Mutating a minibinder against biogenesis of lysosome-related organelles complex 1 subunit 7

The target is biogenesis of lysosome-related organelles complex 1 subunit 7 from Cimicomorpha, or possibly one domain of it.

Target sequence: MDPETGSTNTSLEDKTDDFCENPTRDSLAEGLMSVLKPTIDQLDERVRTTRVSQLELKQQLESLSEDLKNITYEQNSPLDLEVYSQKLLNSRHKITVVSNILQAAQGID

Starting binder sequence: EEEEAEEAIEEFFEIIDEILDLAAELLALKAAFKKGGNPSQKKKLKKGIKNLQKVNERLLKELAALKGVDDEEVVVERPQKKKKVSKKVLSD

Co-folded model of the target and the binder:
């Protein structure tokens, strides 16, 4: 009568033994994870901090560009201020493009 | 892949340099702007430029660390000008 025994019981336990058959492999995997995990965690934090700083930079560029535009309207100032406002907005756009590339390359939303 | 991400980081450094150049030009323009500008606008412009420079310098430091130059040889440019000392007792 092998229906109950042949299919399911001992084989799983044997697979469990096979799962542990390589003590050296288990020790190596544990050592590798011990080295990789702190590095991965550190990288994740640096990426997060950089993305926050990129957002802050974009906000500062936009705020300064808006201030320049307001000054231009209020003073009839020369075109030079308008050129600088456009350069700030262009830099903000470049930052957005680079940020999207970095996000896509890392697989982070 | 990894090459695209590294290239994007290097381009980001170039963008930051352009922004530093713009900030320097705006400071020079602010000085020349004295004749036609009112004080409130000059104060706002000066503050915005300083904020931009501060964020940009911080981002340069963060990007350098992100490139994996963790082995410290990175000379921390400004020692410590921050006065936020040791408040690390759990007070946060």
């Amino acid at each position: 009568m092998d229906p109950e025994t042949g299919s399911t019981n001992t084989s799983l336990e044997d697979k469990t033994d096979d799962f542990c058959e390589n003590p050296t492999r288990d020790s190596l995997a544990e050592g590798l994870m011990s080295v990789l995990k702190p590095t991965i965690d550190q990288l994740d934090e640096r990426v997060r901090t950089t993305r926050v700083s990129q957002l802050e930079l974009k906000q500062q560029l936009e705020s300064l560009s808006e201030d320049l535009k307001n000054i231009t309207y209020e003073q009839n100032s020369p075109l030079d201020l308008e050129v600088y406002s456009q350069k700030l907005l262009n830099s903000r756009h470049k930052i957005t493009v680079v940020s999207n590339i970095l996000q896509a390359a890392q697989g982070i939303d | 892949e990894e090459e695209e991400a590294e290239e994007a980081i290097e381009e980001f450094f170039e963008i930051i340099d352009e922004i530093l150049d713009l900030a320097a030009e705006l400071l020079a323009l602010k000085a020349a702007f004295k004749k036609g500008g009112n004080p409130s606008q000059k104060k706002k412009l000066k503050k915005g430029i300083k904020n931009l420079q501060k964020v940009n310098e911080r981002l340069l430091k963060e990007l350098a660390a992100l490139k994996g130059v963790d082995d410290e040889e990175v000379v921390v440019e400004r020692p410590q000008k921050k006065k936020k000392v040791s408040k690390k007792v759990l007070s946060d």

All structures and effects on binding described here come from computation, not from measurement.

Mutant 1 is I19A. In the binder's first helix, I19 rests against target L57, L61 and S91. Does I19A improve or worsen predicted binding?

Prediction: It worsens it, and the starting design remains the reference. The mutant cannot be placed reliably on the target. Alanine is probably too small to fill the space beside the target leucines.

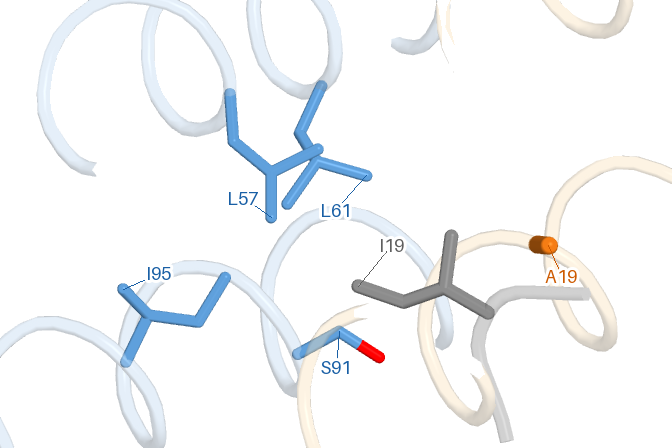
I19A laid onto the reference pose, with the old side chain gray, the new one orange, and target L57, L61, S91 and I95 blue. The close-ups each come from a single predicted structure, whose polar contacts are dashed; the text counts only contacts that most of the models share.

Mutant 2 is A5Y. Early in the binder's first helix, A5 only grazes target L102 and A105. Is A5Y expected to make this a weaker binder?

Prediction: No, binding is about unchanged, and the reference stays. Tyrosine lies against target L43, L102 and A105, so added contact need not bring a gain.

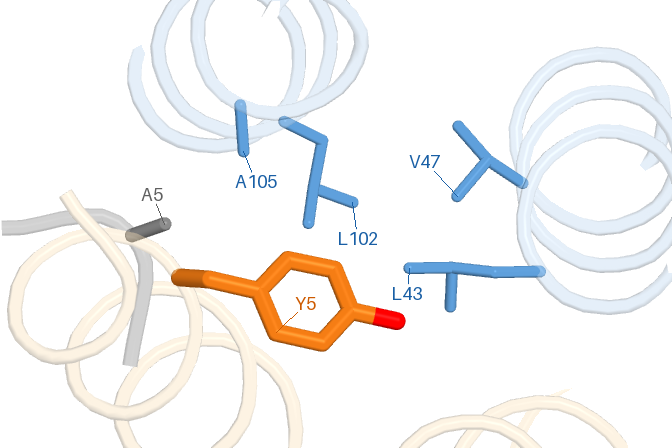
A5Y with target L43, V47, L102 and A105.

Mutant 3 is A8V/L45T. Binder A8, in the first helix, touches target I101 and L102, while L45, in the second, meets target L68. Is this mutant modelled to bind worse than the reference?

Prediction: Yes, it is worse, and both mutations are dropped. No dependable complex emerges. Valine may crowd its site, or threonine may weaken a nonpolar contact, but the effects cannot be separated.

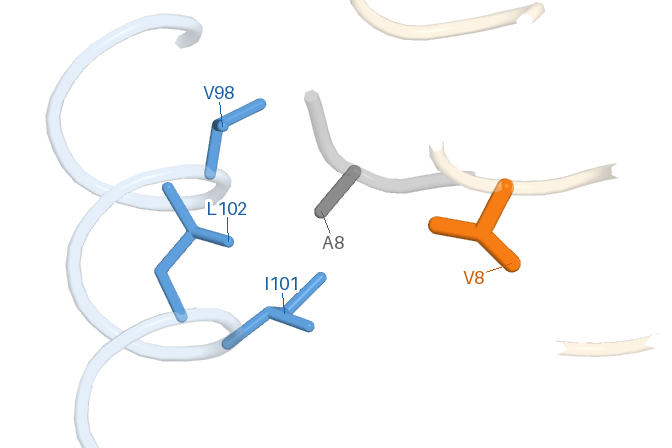
A8V laid onto the reference pose, with target V98, I101 and L102.

Mutant 4 is E62Y. In the binder's second helix, E62 touches target T49 and hydrogen-bonds to target S53. Does E62Y leave the computed affinity intact?

Prediction: No, affinity drops, and glutamate stays. The mutant's placement is uncertain. A bulky ring may suit this polar patch less well than a flexible carboxylate.

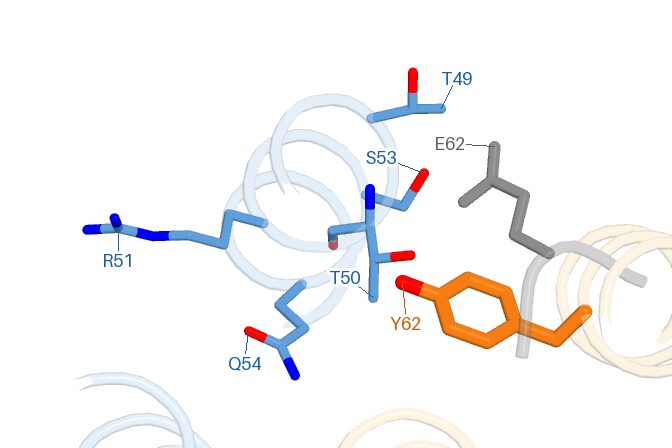
E62Y laid onto the reference pose, with target T49, T50 and S53.

Mutant 5 is L59T. Binder L59, in the second helix, lies against target S53 and L57. With L59T as the only difference from the reference, would predicted binding remain the same?

Prediction: No, it would increase greatly, and this becomes the reference. Threonine keeps those contacts and hydrogen-bonds to the backbone of target S53. Binder L52 gains contact with target Q60, and binder N56 with target L57. A smaller side chain bearing a hydroxyl may let the helices settle together more closely.

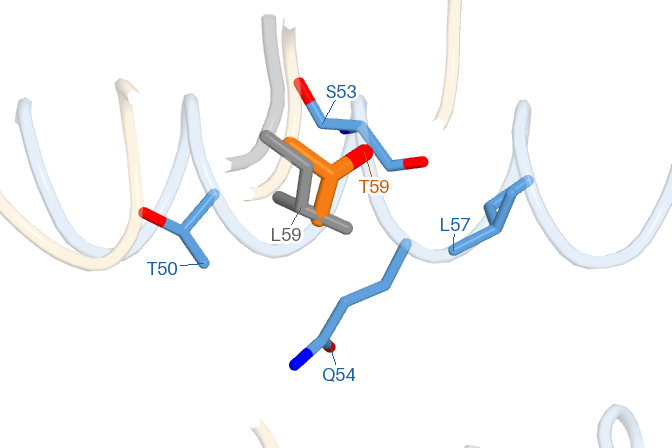
L59T with target T50, S53, Q54 and L57.

Mutant 6 is N51K/E62A, both in the second helix. Binder N51 brushes target Q60, and binder E62 now only skims target T49, T50 and S53. Does the pair improve or worsen modelled binding?

Prediction: It worsens it greatly and is discarded. No trustworthy pose results. Such light contacts do not explain the loss, though both mutations make the binder's charge more positive.

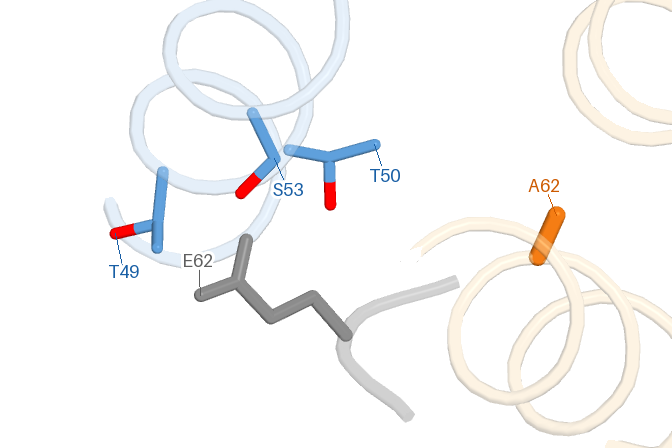
E62A laid onto the reference pose, with target T49, T50 and S53.

Mutant 7 is K44I/D70F. In the binder's second helix, K44 touches target D67, while D70 has no lasting partner. Is K44I/D70F predicted to make a weaker binder?

Prediction: No, a much stronger one, which becomes the reference. Binder I44 still meets target D67, and F70 reaches target L43. Binder E62 gains a salt bridge to target R46, and binder V69 meets target Q42, while binder L45 and I49 lose target L68 and L64, respectively. Phenylalanine plausibly extends the hydrophobic interface, but neither mutation is tested alone.

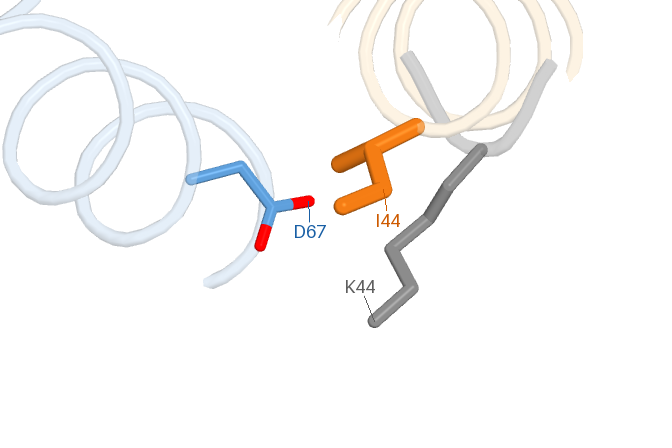
K44I with target D67.

Mutant 8 is L22E/N56F. Binder L22, in the first helix, touches target K87, and N56, in the second, touches target L57. Is this mutant computed to bind worse than the reference?

Prediction: Yes, far worse, so it is not kept. Its position on the target is unresolved. Glutamate may put a charge in largely nonpolar surroundings despite the nearby lysine, or phenylalanine may not fit.

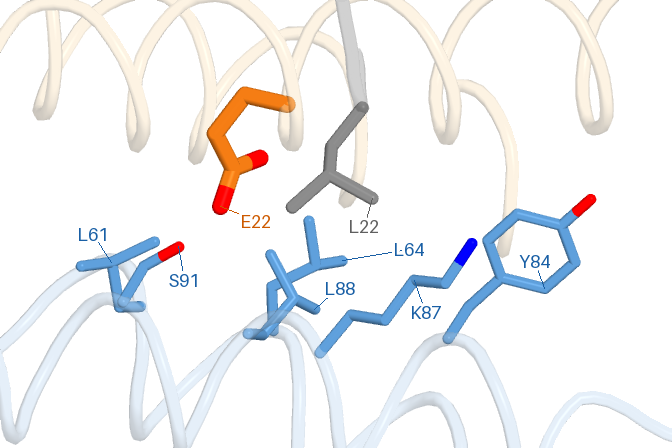
L22E laid onto the reference pose, with target L61, L64, Y84, K87 and L88.

Mutant 9 is Q41P. Early in the binder's second helix, Q41 touches target I71 and hydrogen-bonds to target E74. Does Q41P leave the predicted affinity intact?

Prediction: Yes, essentially intact, and the reference stays. Proline meets target I71 and Q75 without the hydrogen bond. Binder L22 and L26 gain target L88, and binder F33 gains target I71, while binder L52 loses target L64. The gains may offset the losses.

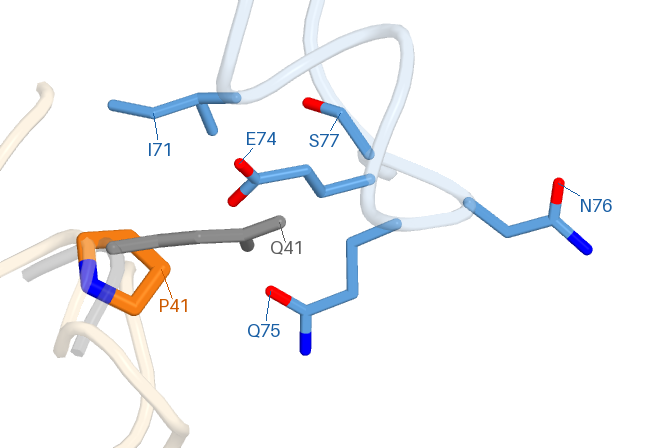
Q41P with target I71, E74 and Q75.

Mutant 10 is E1S/A5I. Binder E1, at the chain's tip, makes no stable contact, and A5 lightly brushes target I101, L102 and A105. If these were the only changes, would modelled binding remain the same?

Prediction: No, it would increase, and both enter the reference. Binder S1 stays free, while I5 settles against target A105. Binder V76 gains target L36, and binder I15 loses target V98. Firmer packing by isoleucine is a possible cause, though serine may contribute.

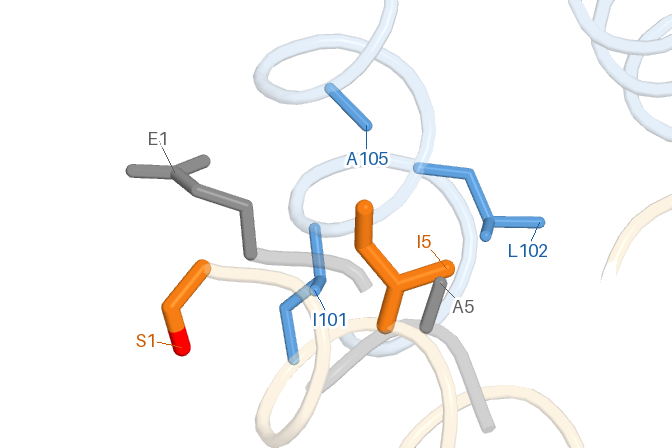
E1S/A5I with target I101, L102 and A105.

Mutant 11 is E62A alone. Binder E62 now forms a salt bridge with target R46, a hydrogen bond with target T49 and a backbone hydrogen bond with target T50. Does E62A improve or worsen computed binding?

Prediction: It worsens it greatly, and glutamate stays. Alanine has no lasting contact, and the binder shifts, losing its E25 hydrogen bond to target Y84 and its L52 and N56 contacts with target Q60 and L57. Since tyrosine also fares poorly here, glutamate's polar interactions probably help align the helices.

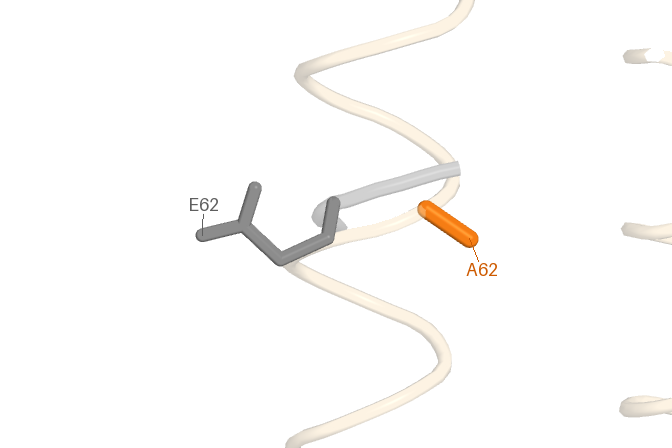
E62A with the old binder laid onto the new pose and no target residue near enough to draw.

Mutant 12 is Q41P/R78L. Binder Q41 touches target I71 and hydrogen-bonds to target E74 and Q75, while R78, in a binder loop, has no regular partner. Is the pair expected to weaken binding?

Prediction: No, binding is about unchanged, and neither is kept. Binder L78 stays free, and P41 meets target I71 and Q75. The added contacts with target L88 and I71 recur, while binder E25 loses its hydrogen bond to target Y84. The glutamine's hydrogen bonds again look replaceable.

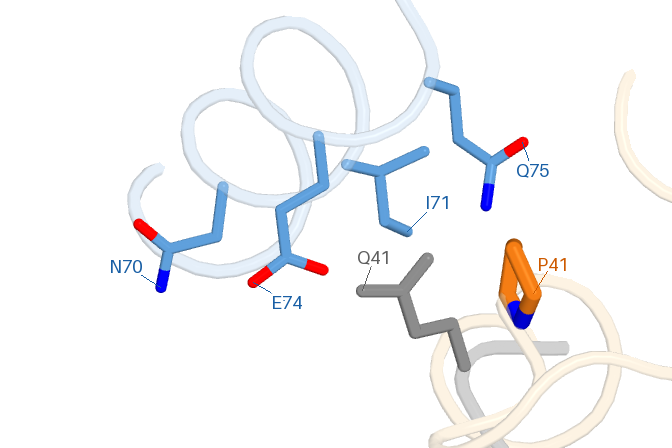
Q41P with target N70, I71, E74 and Q75.

Mutant 13 is F33V/L52Q. Binder F33, in the loop between the helices, touches target L81, and L52, in the second helix, sits among target Q60, L61 and L64. Is this mutant predicted to bind worse than the reference?

Prediction: Yes, far worse, and it is set aside. No reliable arrangement emerges. Glutamine may be too polar for the target leucines, or valine too short to reach its partner.

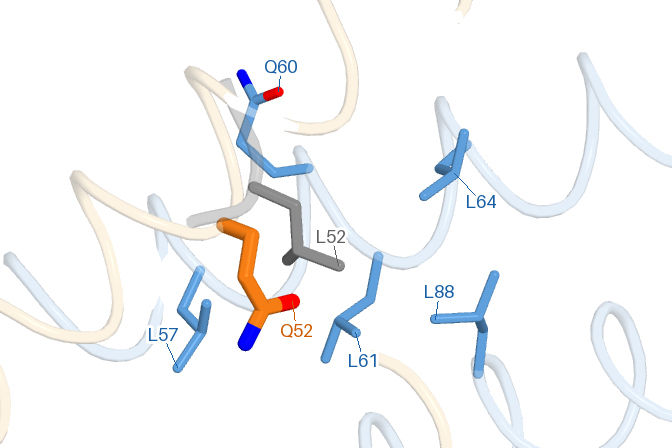
L52Q laid onto the reference pose, with target L57, Q60, L61 and L64.

Mutant 14 is T59D. Binder T59 rests against target S53 and L57. Does T59D leave the modelled affinity intact?

Prediction: No, affinity drops sharply, and threonine stays. The mutant has no convincing pose. Aspartate is also small and polar, but burying its charge beside target L57 is probably costly.

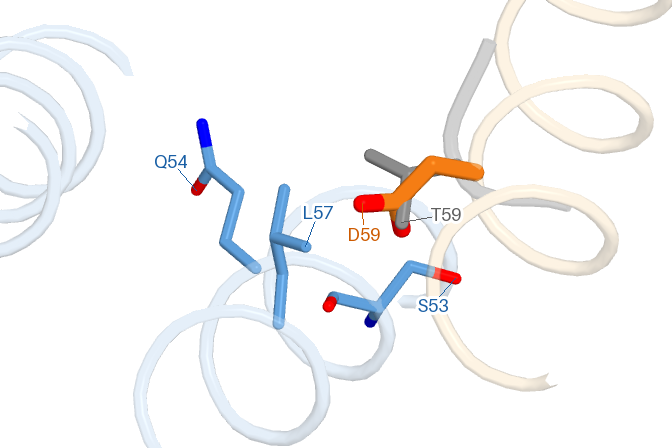
T59D laid onto the reference pose, with target S53, Q54 and L57.

Mutant 15 is A8P/R58H. Binder A8 touches target I101, and R58, in the second helix, forms a salt bridge with target E56. With only these changes, would computed binding remain the same?

Prediction: Yes, roughly the same, and the reference stands. Proline keeps the contact with target I101, while histidine trades the salt bridge for a hydrogen bond to target S53. Binder F70 and V76 lose target L43 and L36. The contacts do not explain why these losses, and a proline within a helix, cost so little.

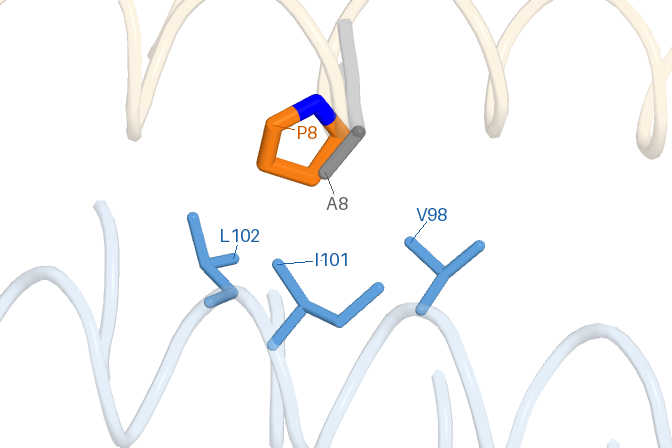
A8P with target V98, I101 and L102.

Mutant 16 is E25D/I44L. Binder E25, in the first helix, touches and hydrogen-bonds to target Y84, and binder I44 meets target D67. Does the pair improve or worsen predicted binding?

Prediction: Neither; it looks neutral and is not adopted. Both residues keep their partners, though aspartate lacks the hydrogen bond. Binder E18 gains a hydrogen bond to target S91, and binder L45 regains target L68, perhaps compensating.

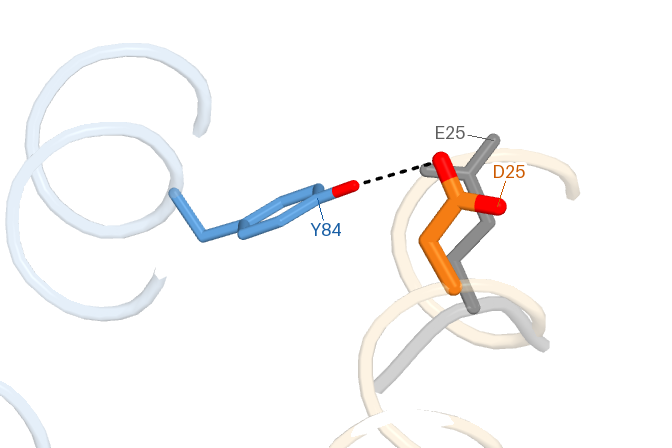
E25D with target Y84.

Mutant 17 is Q41A/T59L. Binder Q41 touches target I71 and hydrogen-bonds to target E74 and Q75, while binder T59 meets target S53 and L57. Is Q41A/T59L expected to make a weaker binder?

Prediction: Yes, much weaker, and the reference stays. Alanine keeps only target I71, and leucine touches target S53, Q54 and L57. Contacts appear with target Q75, L68 and T49, but binder F12 and N56 lose target L57, and binder A8 loses target I101. Leucine's bulk is the likelier cause, given L59T alone, although Q41A may contribute.

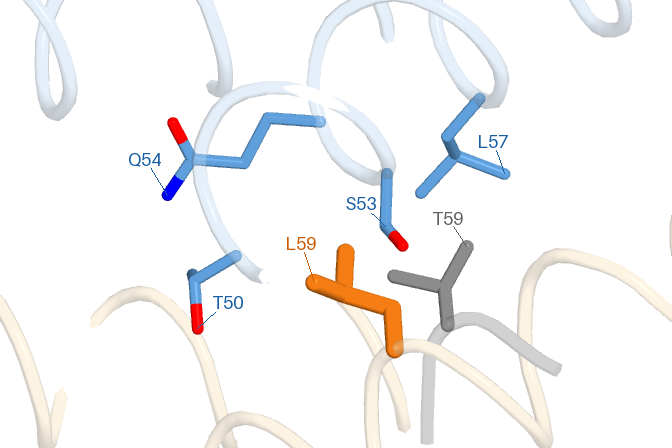
T59L with target T50, S53, Q54 and L57.

The best design overall is mutant 10, which carries E1S/A5I/K44I/L59T/D70F and is predicted to bind far better than the start.

Final binder sequence: SEEEIEEAIEEFFEIIDEILDLAAELLALKAAFKKGGNPSQKKILKKGIKNLQKVNERTLKELAALKGVFDEEVVVERPQKKKKVSKKVLSD

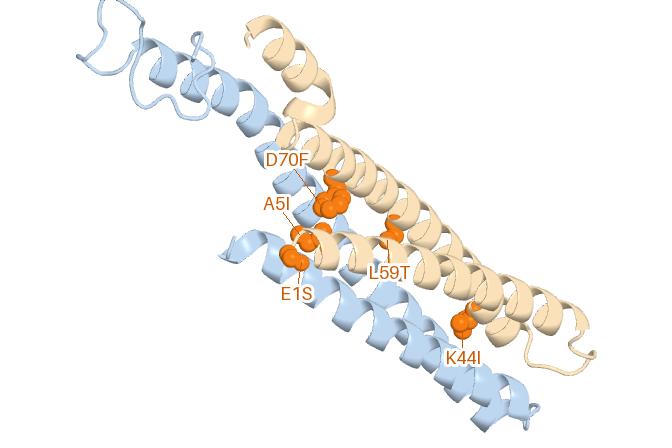
The final complex, with the target pale blue, the binder pale orange and the side chains that differ from the start as orange spheres.

The predictions favor a long, mostly hydrophobic binder face. Binder F12, I19 and L52 gather around target L57 and L61, and binder L22, L26 and L29 surround target Y84. Position 19 appears to need nonpolar bulk, while the evidence for leucine at 22 and 52 comes only from paired mutations. So does the support for hydrophobic residues at 5 and 70, near target A105 and L43.

The clearest polar preferences are a small, uncharged threonine at binder position 59, beside target S53 and L57, and glutamate at 62, facing target R46 and T49. Binder positions 25, 41, 44 and 58 tolerate some substitution. The predictions argue against shrinking binder I19, placing leucine or aspartate at 59, replacing binder E62 and, less certainly, making the hydrophobic face more polar.